A nanobody against a phage tail tube protein

The starting design is a 120-residue nanobody that sits across strands and adjoining loops of its target, a phage tail tube protein, using all three complementarity-determining regions (CDRs) and part of its framework. All structures and binding effects here are computed, not measured, and may be mistaken. Residues are numbered sequentially along each chain, not by an antibody scheme.

Target sequence: MTMYIGRAKITFDGTELDSAPGAKITLGGVKRTPVTTMYKVGYSESLVPATIECEIAVSDATPLETIRQIAGATVVFRTDIGKSWMVANAFVEDPLAITAKEGGKMTVKLTGDPAEAV

Starting design: QGQLVESGGGLVQPGGSLRLSCADAGDTFSRNQFAWYRQAPGKERELVARIDTRSYAVYADFVKGRFTISRDNAKSTLYLQMNSLKPEDTAMYYCARFVRLSRYDSKAYWGQGTRVTVSA

In silico complex, binder last:
Amino acid sequence: MTMYIGRAKITFDGTELDSAPGAKITLGGVKRTPVTTMYKVGYSESLVPATIECEIAVSDATPLETIRQIAGATVVFRTDIGKSWMVANAFVEDPLAITAKEGGKMTVKLTGDPAEAV
Amino acid sequence: QGQLVESGGGLVQPGGSLRLSCADAGDTFSRNQFAWYRQAPGKERELVARIDTRSYAVYADFVKGRFTISRDNAKSTLYLQMNSLKPEDTAMYYCARFVRLSRYDSKAYWGQGTRVTVSA
Repeated sequence: MTMYIGRAKITFDGTELDSAPGAKITLGGVKRTPVTTMYKVGYSESLVPATIECEIAVSDATPLETIRQIAGATVVFRTDIGKSWMVANAFVEDPLAITAKEGGKMTVKLTGDPAEAV
Repeated sequence: QGQLVESGGGLVQPGGSLRLSCADAGDTFSRNQFAWYRQAPGKERELVARIDTRSYAVYADFVKGRFTISRDNAKSTLYLQMNSLKPEDTAMYYCARFVRLSRYDSKAYWGQGTRVTVSA
């Protein structure tokens, strides 16, 4: 039986975020950029960060200032199919924005070192 | 900044246990994150476990509950308790210290490694 990814759980420094479905991880690592000359195609290499994007359900229990201050954190992205990645030295990339309405959510974008399987 | 000195490696039978230690001579231990990596001959170095300043630990999938990383801030020492050892755990094990240089950047410092051999 093949299991397909459906949900993900995100923790930072051991604290679980109450994320909505649809969290995304971009693993980062080596990026190869084509370099074309008159005679051949080669490539250059660069290192790109990992990113994690998610929406957090906001409640009176949500540690908003702790999330806002994330810098240098260890973040784990765990899927419901048993595949997981760690992003070290993660920080919140963009200012937080919260919509004050029923079921309001906060978009969080984390950036850090290239992901490592865990 | 202090040197990292690993110890506790050696020869062990399959199913056996070892406890690796990493002594950090500096006095900034409690402010740093640490990890154990391993490298078998002909293979790339791979993460075994990482621990943050609050003792939150993350383990590689291959560990499957057999290893436990821990830290003793009072003794400035990092540990890796390795149980149920398998031949595929044979590798050089390295301690790494991650020193935060800025809000967004850190630098890794490596020990010399301690060898673990698991053989019948």

In CDR2, Tyr56 rests against target Asp13 and Gly14, Val58 covers target Val76, Met86 and Val118, and Asp52 lies near target Asp13. Binder Arg50 and Leu47 also meet Met86, while framework Tyr37 hydrogen-bonds to target Glu116. CDR1 reaches target Thr74, and CDR3 touches target Ala71, Asn89 and Phe91. This design is the current lead until another surpasses it.

Gln33→Asp, in CDR1, may leave the binder about as potent as the starting design. The glutamine's hydrogen bond to target Thr74 gives way to a glancing contact with target Asn89. Elsewhere, binder Arg54 gains a salt bridge to target Asp13 and binder Arg50 meets target Ala88, which may offset the loss. The substitution is not kept.

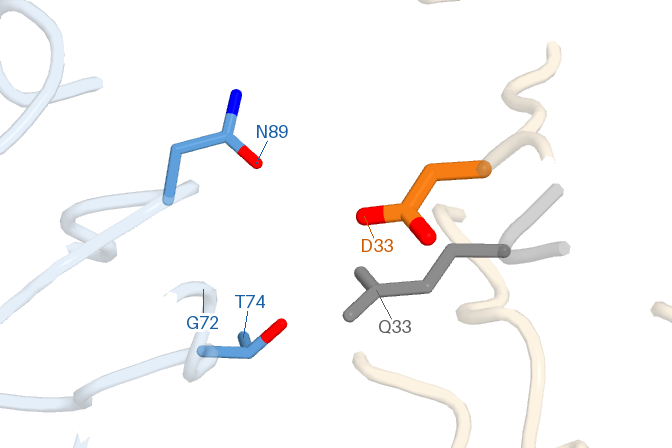
Gln33→Asp with target Gly72, Thr74 and Asn89, showing the old side chain in gray, the new in orange and target residues in blue. In every panel, a dashed line is a polar contact in that particular model; the discussion ignores those that don't recur across predictions.

Versus the current lead, the Arg100→Val variant is probably an equally good binder. This CDR3 arginine lies against target Ala71 and hydrogen-bonds to its backbone, whereas the valine cannot be placed reliably. The arginine's contacts appear dispensable, and the lead is unchanged.

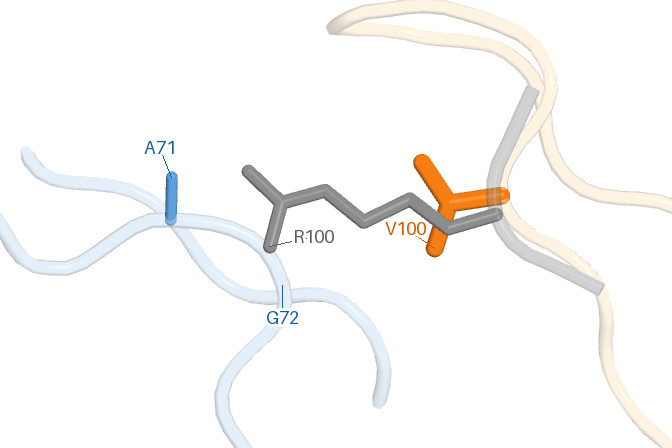
Arg100→Val, laid onto the earlier design's pose, with target Ala71 and Gly72.

The predicted effect of Asp105→Leu, also in CDR3, is improved target engagement. The aspartate has no steady partner, while the leucine nestles against target Leu47 and Pro114 and makes a backbone hydrogen bond to target Asp113. The pose shifts too: binder Gln33 now bonds to target Asn89, and binder Arg54 engages target Asp13 and the Gly72 backbone. The benefit could come from the nonpolar contact or from removing a negative charge near Asp113. This design becomes the lead.

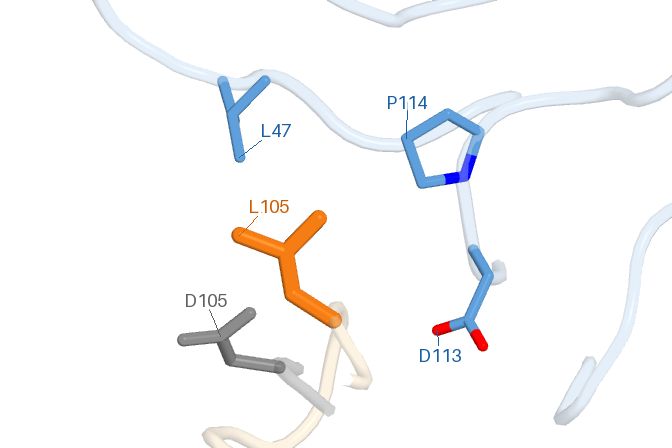
Asp105→Leu, with the old binder laid onto the new pose, beside target Leu47, Asp113 and Pro114.

Gln33→Asp in this new background likely makes a poorer binder than the current lead. The hydrogen bond to target Asn89 dwindles to a marginal contact. Binder Arg54 already has its salt bridge and nothing is gained in exchange, which may explain why a formerly neutral substitution now has a cost. Gln33 stays.

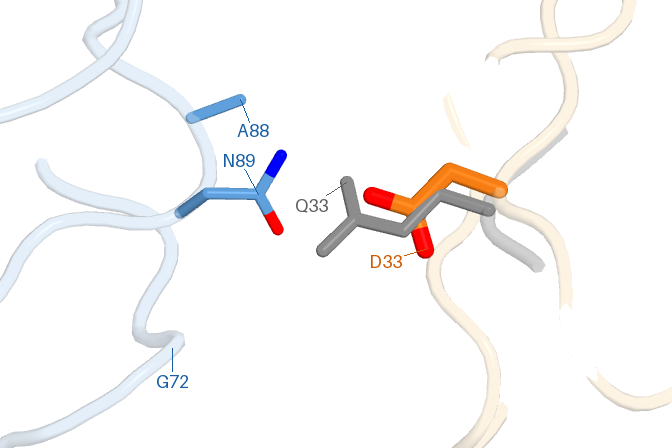
Gln33→Asp with target Gly72, Ala88 and Asn89.

Introducing Leu105→Ser is expected to leave binding intact. The serine gives up the packing against target Leu47 and Pro114 and only brushes target Asp113. That suggests the earlier gain owes more to removing the aspartate than to adding a hydrophobic group. The lead keeps Leu105.

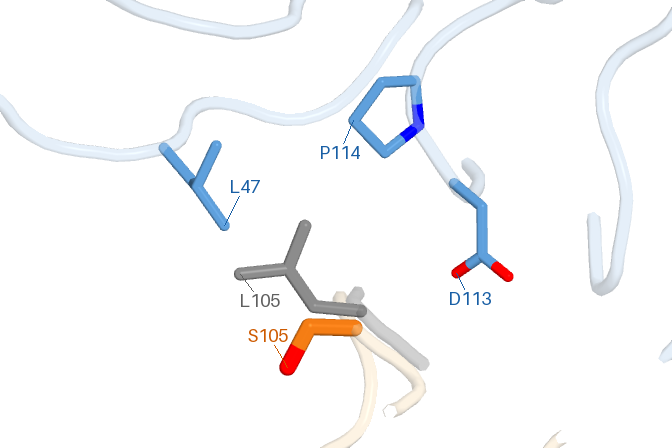
Leu105→Ser with target Leu47, Asp113 and Pro114.

With Tyr56→Gln, in CDR2, modelled binding gets worse. The tyrosine lies across target Asp13, Gly14 and Thr74 and hydrogen-bonds to the Gly14 backbone. The glutamine's placement is uncertain, so loss of that broad contact is only a plausible cause. Tyr56 is retained.

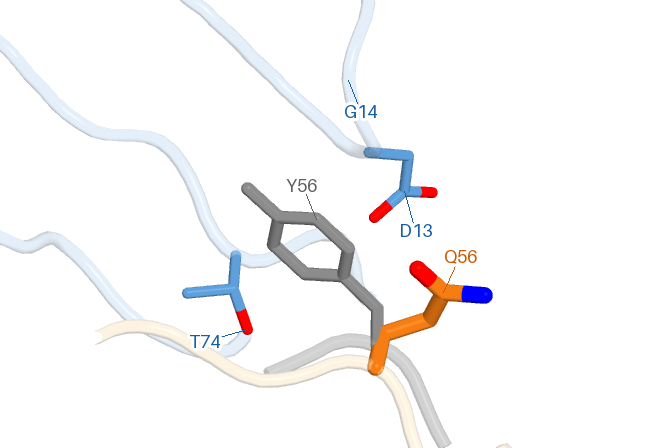
Tyr56→Gln with target Asp13, Gly14 and Thr74.

Tyr56→Asn may render the binder less potent than the current lead. The short amide still touches target Asp13 but loses Gly14 and Thr74. Glycine leaves its backbone exposed to a flat ring, and asparagine seems too small to cover that surface. The design is set aside.

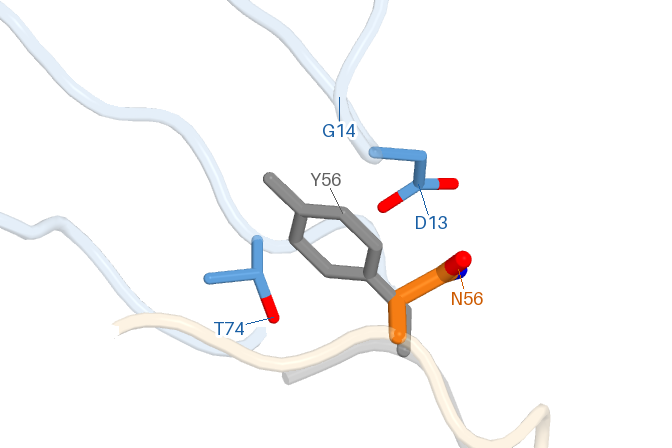
Tyr56→Asn with target Asp13, Gly14 and Thr74.

Against the current lead, the Asp52→Asn variant is probably a far stronger binder. The CDR2 aspartate holds a negative charge close to that of target Asp13. Asparagine is nearly the same shape but is neutral and can donate hydrogen bonds, and it bonds to both Asp13 and target Thr74. Turning repulsion into attraction is the likely source of the gain. Binder Arg50 also acquires a salt bridge to target Asp113, and binder Val58 gains contact with target Val118. Asn52 joins Leu105 in the lead.

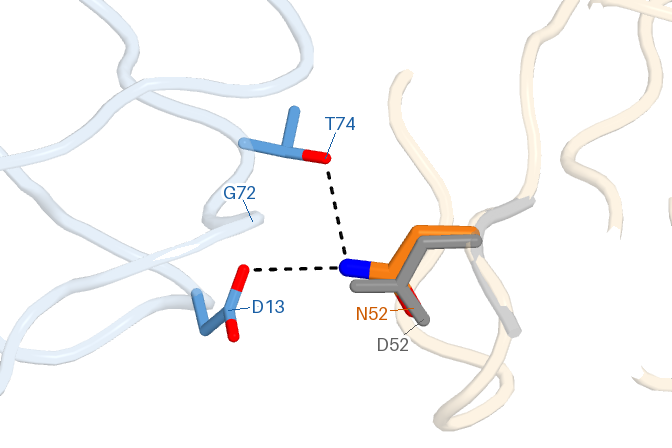
Asp52→Asn with target Asp13, Gly72 and Thr74.

When Leu105→Ser is made in this lead, predicted target engagement remains comparable. Here the leucine only grazes target Leu47, and the serine only grazes target Asp113. The salt bridge from binder Arg50 to Asp113 disappears without evident cost. Leu105 again remains.

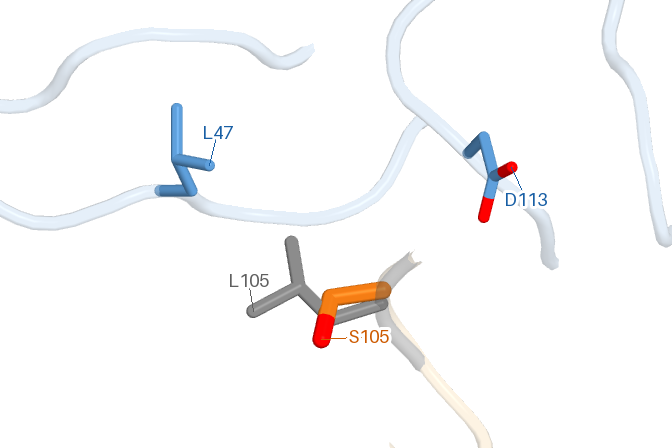
Leu105→Ser with target Leu47 and Asp113.

Ser106→Gln, in CDR3, likely gives a poorer binder than the current lead. Both residues hydrogen-bond to target Asn89 and Asp113, and glutamine adds packing against Asp113, so the local contacts do not explain the decline. The longer side chain may disturb its neighbours, since binder Tyr104 loses contact with target Thr111 and binder Arg50 loses its salt bridge. Ser106 is kept.

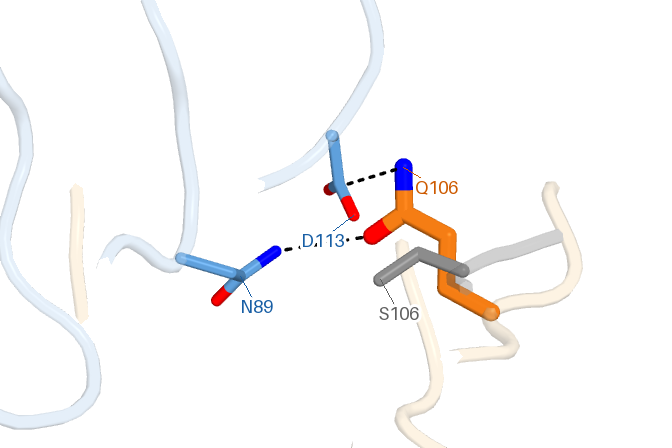
Ser106→Gln with target Asn89 and Asp113.

Introducing Tyr56→Asn alongside Asn52 is predicted to lower binding sharply. Contact with target Asp13, Gly14 and Thr74 again shrinks to Asp13 alone. Binder Arg50 also loses its salt bridge, but that loss is tolerated in the Ser105 design, so the missing ring is the likelier cause. The lead stands.

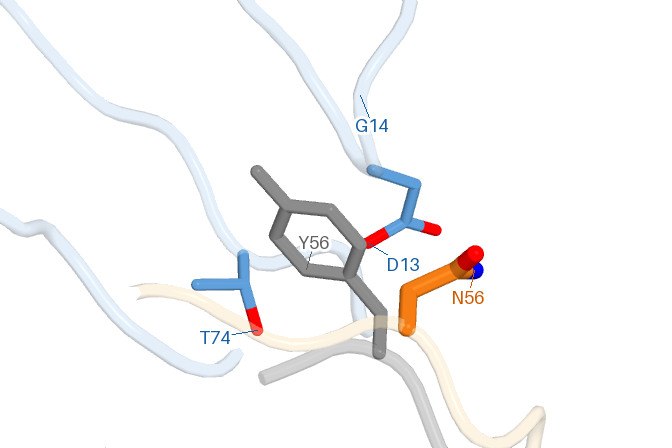
Tyr56→Asn beside target Asp13, Gly14 and Thr74.

With Val58→Trp, in CDR2, computed binding gets better. Both side chains touch target Thr74, Val76, Met86 and Val118, but the broad indole presumably covers this largely nonpolar patch more fully. Binder Asp61 gains a salt bridge to target Arg78, binder Leu47 meets Met86, and binder Gln33 bonds to the backbone of target Gly72. In exchange, binder Arg50 loses its salt bridge and binder Asn52 its bond to Thr74. Trp58 is carried forward.

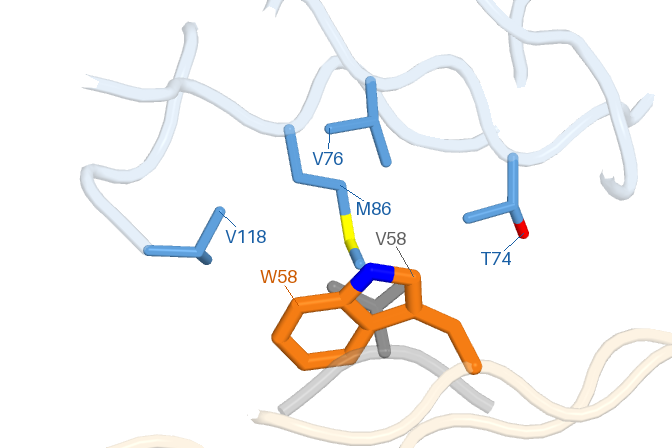
Val58→Trp with target Thr74, Val76, Met86 and Val118.

Thr53→Ser may leave the binder as potent as the current lead. Although the position lies in CDR2, neither residue makes lasting contact with the target, so the threonine's methyl group seems to matter little. The lead keeps Thr53.

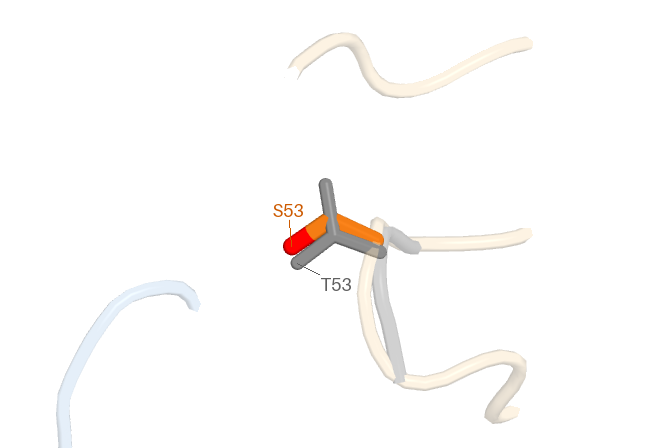
Thr53→Ser, with no target residue close enough to be drawn.

Compared with the current lead, the Phe34→His variant is probably an equally good binder. Neither side chain at this CDR1 position steadily touches the target, and the changes elsewhere appear to cancel. Binder Asn52 and the Leu105 backbone regain bonds to target Thr74 and Asp113, while binder Gln33, Leu47 and Arg50 lose contacts with target Gly72, Glu116 and Ala88, respectively. The substitution is not adopted.

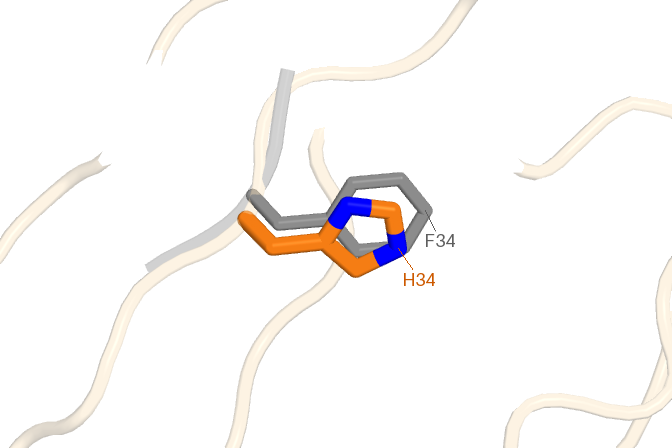
Phe34→His, with no target residue near enough to be shown.

The predicted effect of Arg50→Trp, in CDR2, is greatly reduced target engagement. Both residues lie against target Met86 and Ala88, so their own contacts do not account for the drop. Binder Gln33 gains packing against target Asn89, but binder Leu47 comes away from Met86, hinting that the rigid indole fits poorly where a flexible arginine can adapt. Arg50 stays.

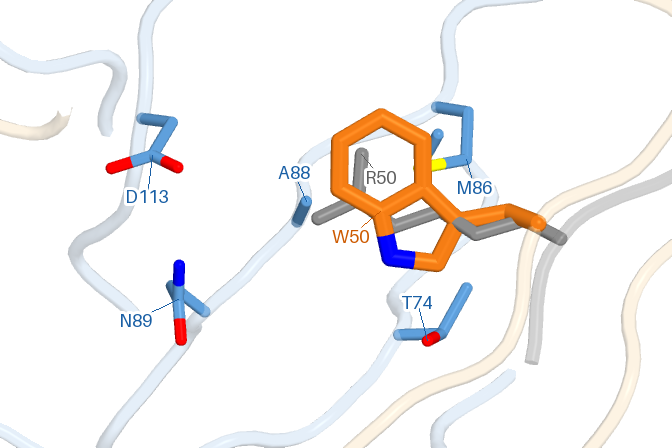
Arg50→Trp with target Thr74, Met86, Ala88, Asn89 and Asp113.

Tyr56→His likely makes a far poorer binder than the current lead. Histidine touches target Asp13 and bonds to its backbone, but gives up the tyrosine's contacts with target Gly14 and Thr74. Binder Arg50 also leaves target Ala88, and binder Ser106 loses its backbone bond to target Asp113. A smaller, more polar ring apparently cannot span the site, and Tyr56 is retained.

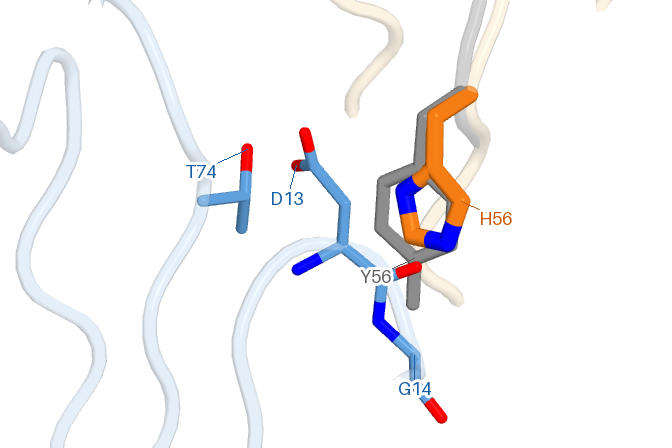
Tyr56→His with target Asp13, Gly14 and Thr74.

The best design overall carries Asp52→Asn, Val58→Trp and Asp105→Leu. It is predicted to bind far better than the starting design, with moderate confidence in the modelled interface.

Final design: QGQLVESGGGLVQPGGSLRLSCADAGDTFSRNQFAWYRQAPGKERELVARINTRSYAWYADFVKGRFTISRDNAKSTLYLQMNSLKPEDTAMYYCARFVRLSRYLSKAYWGQGTRVTVSA

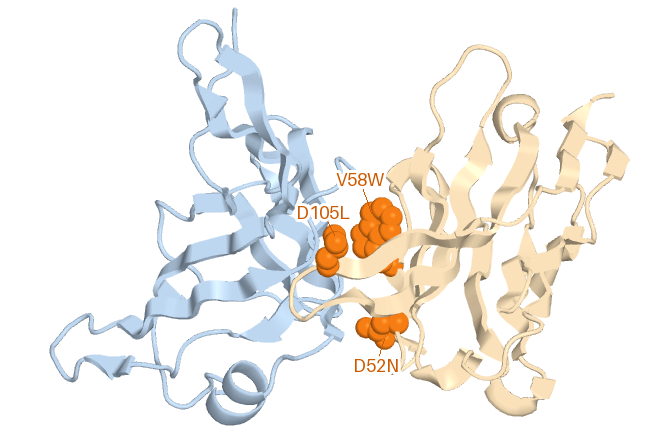
The whole final complex, with the target in pale blue, the binder in pale orange and the side chains that differ from the start as orange spheres.

The predictions favor a binder that keeps negative charge away from target Asp13 and Asp113. Binder position 52 does much better with a neutral hydrogen-bond donor, and position 105 accepts leucine or serine in place of aspartate. They also favor two large aromatic residues in CDR2: Tyr56 spanning target Asp13, Gly14 and Thr74, and Trp58 covering the patch around target Val76, Met86 and Val118.

Around this core, the models prefer binder Arg50 against target Met86 and Ala88, Gln33 bonded to target Asn89, and a small Ser106 bonded to target Asn89 and Asp113. Binder Tyr37, Asp61 and Tyr104 add contacts with target Glu116, Arg78 and Phe91, respectively, though their importance is untested. The choices to avoid, on these predictions, are aspartate at binder positions 52 and 105 (and at 33 once Leu105 is present), an amide or histidine at 56, tryptophan at 50 and glutamine at 106.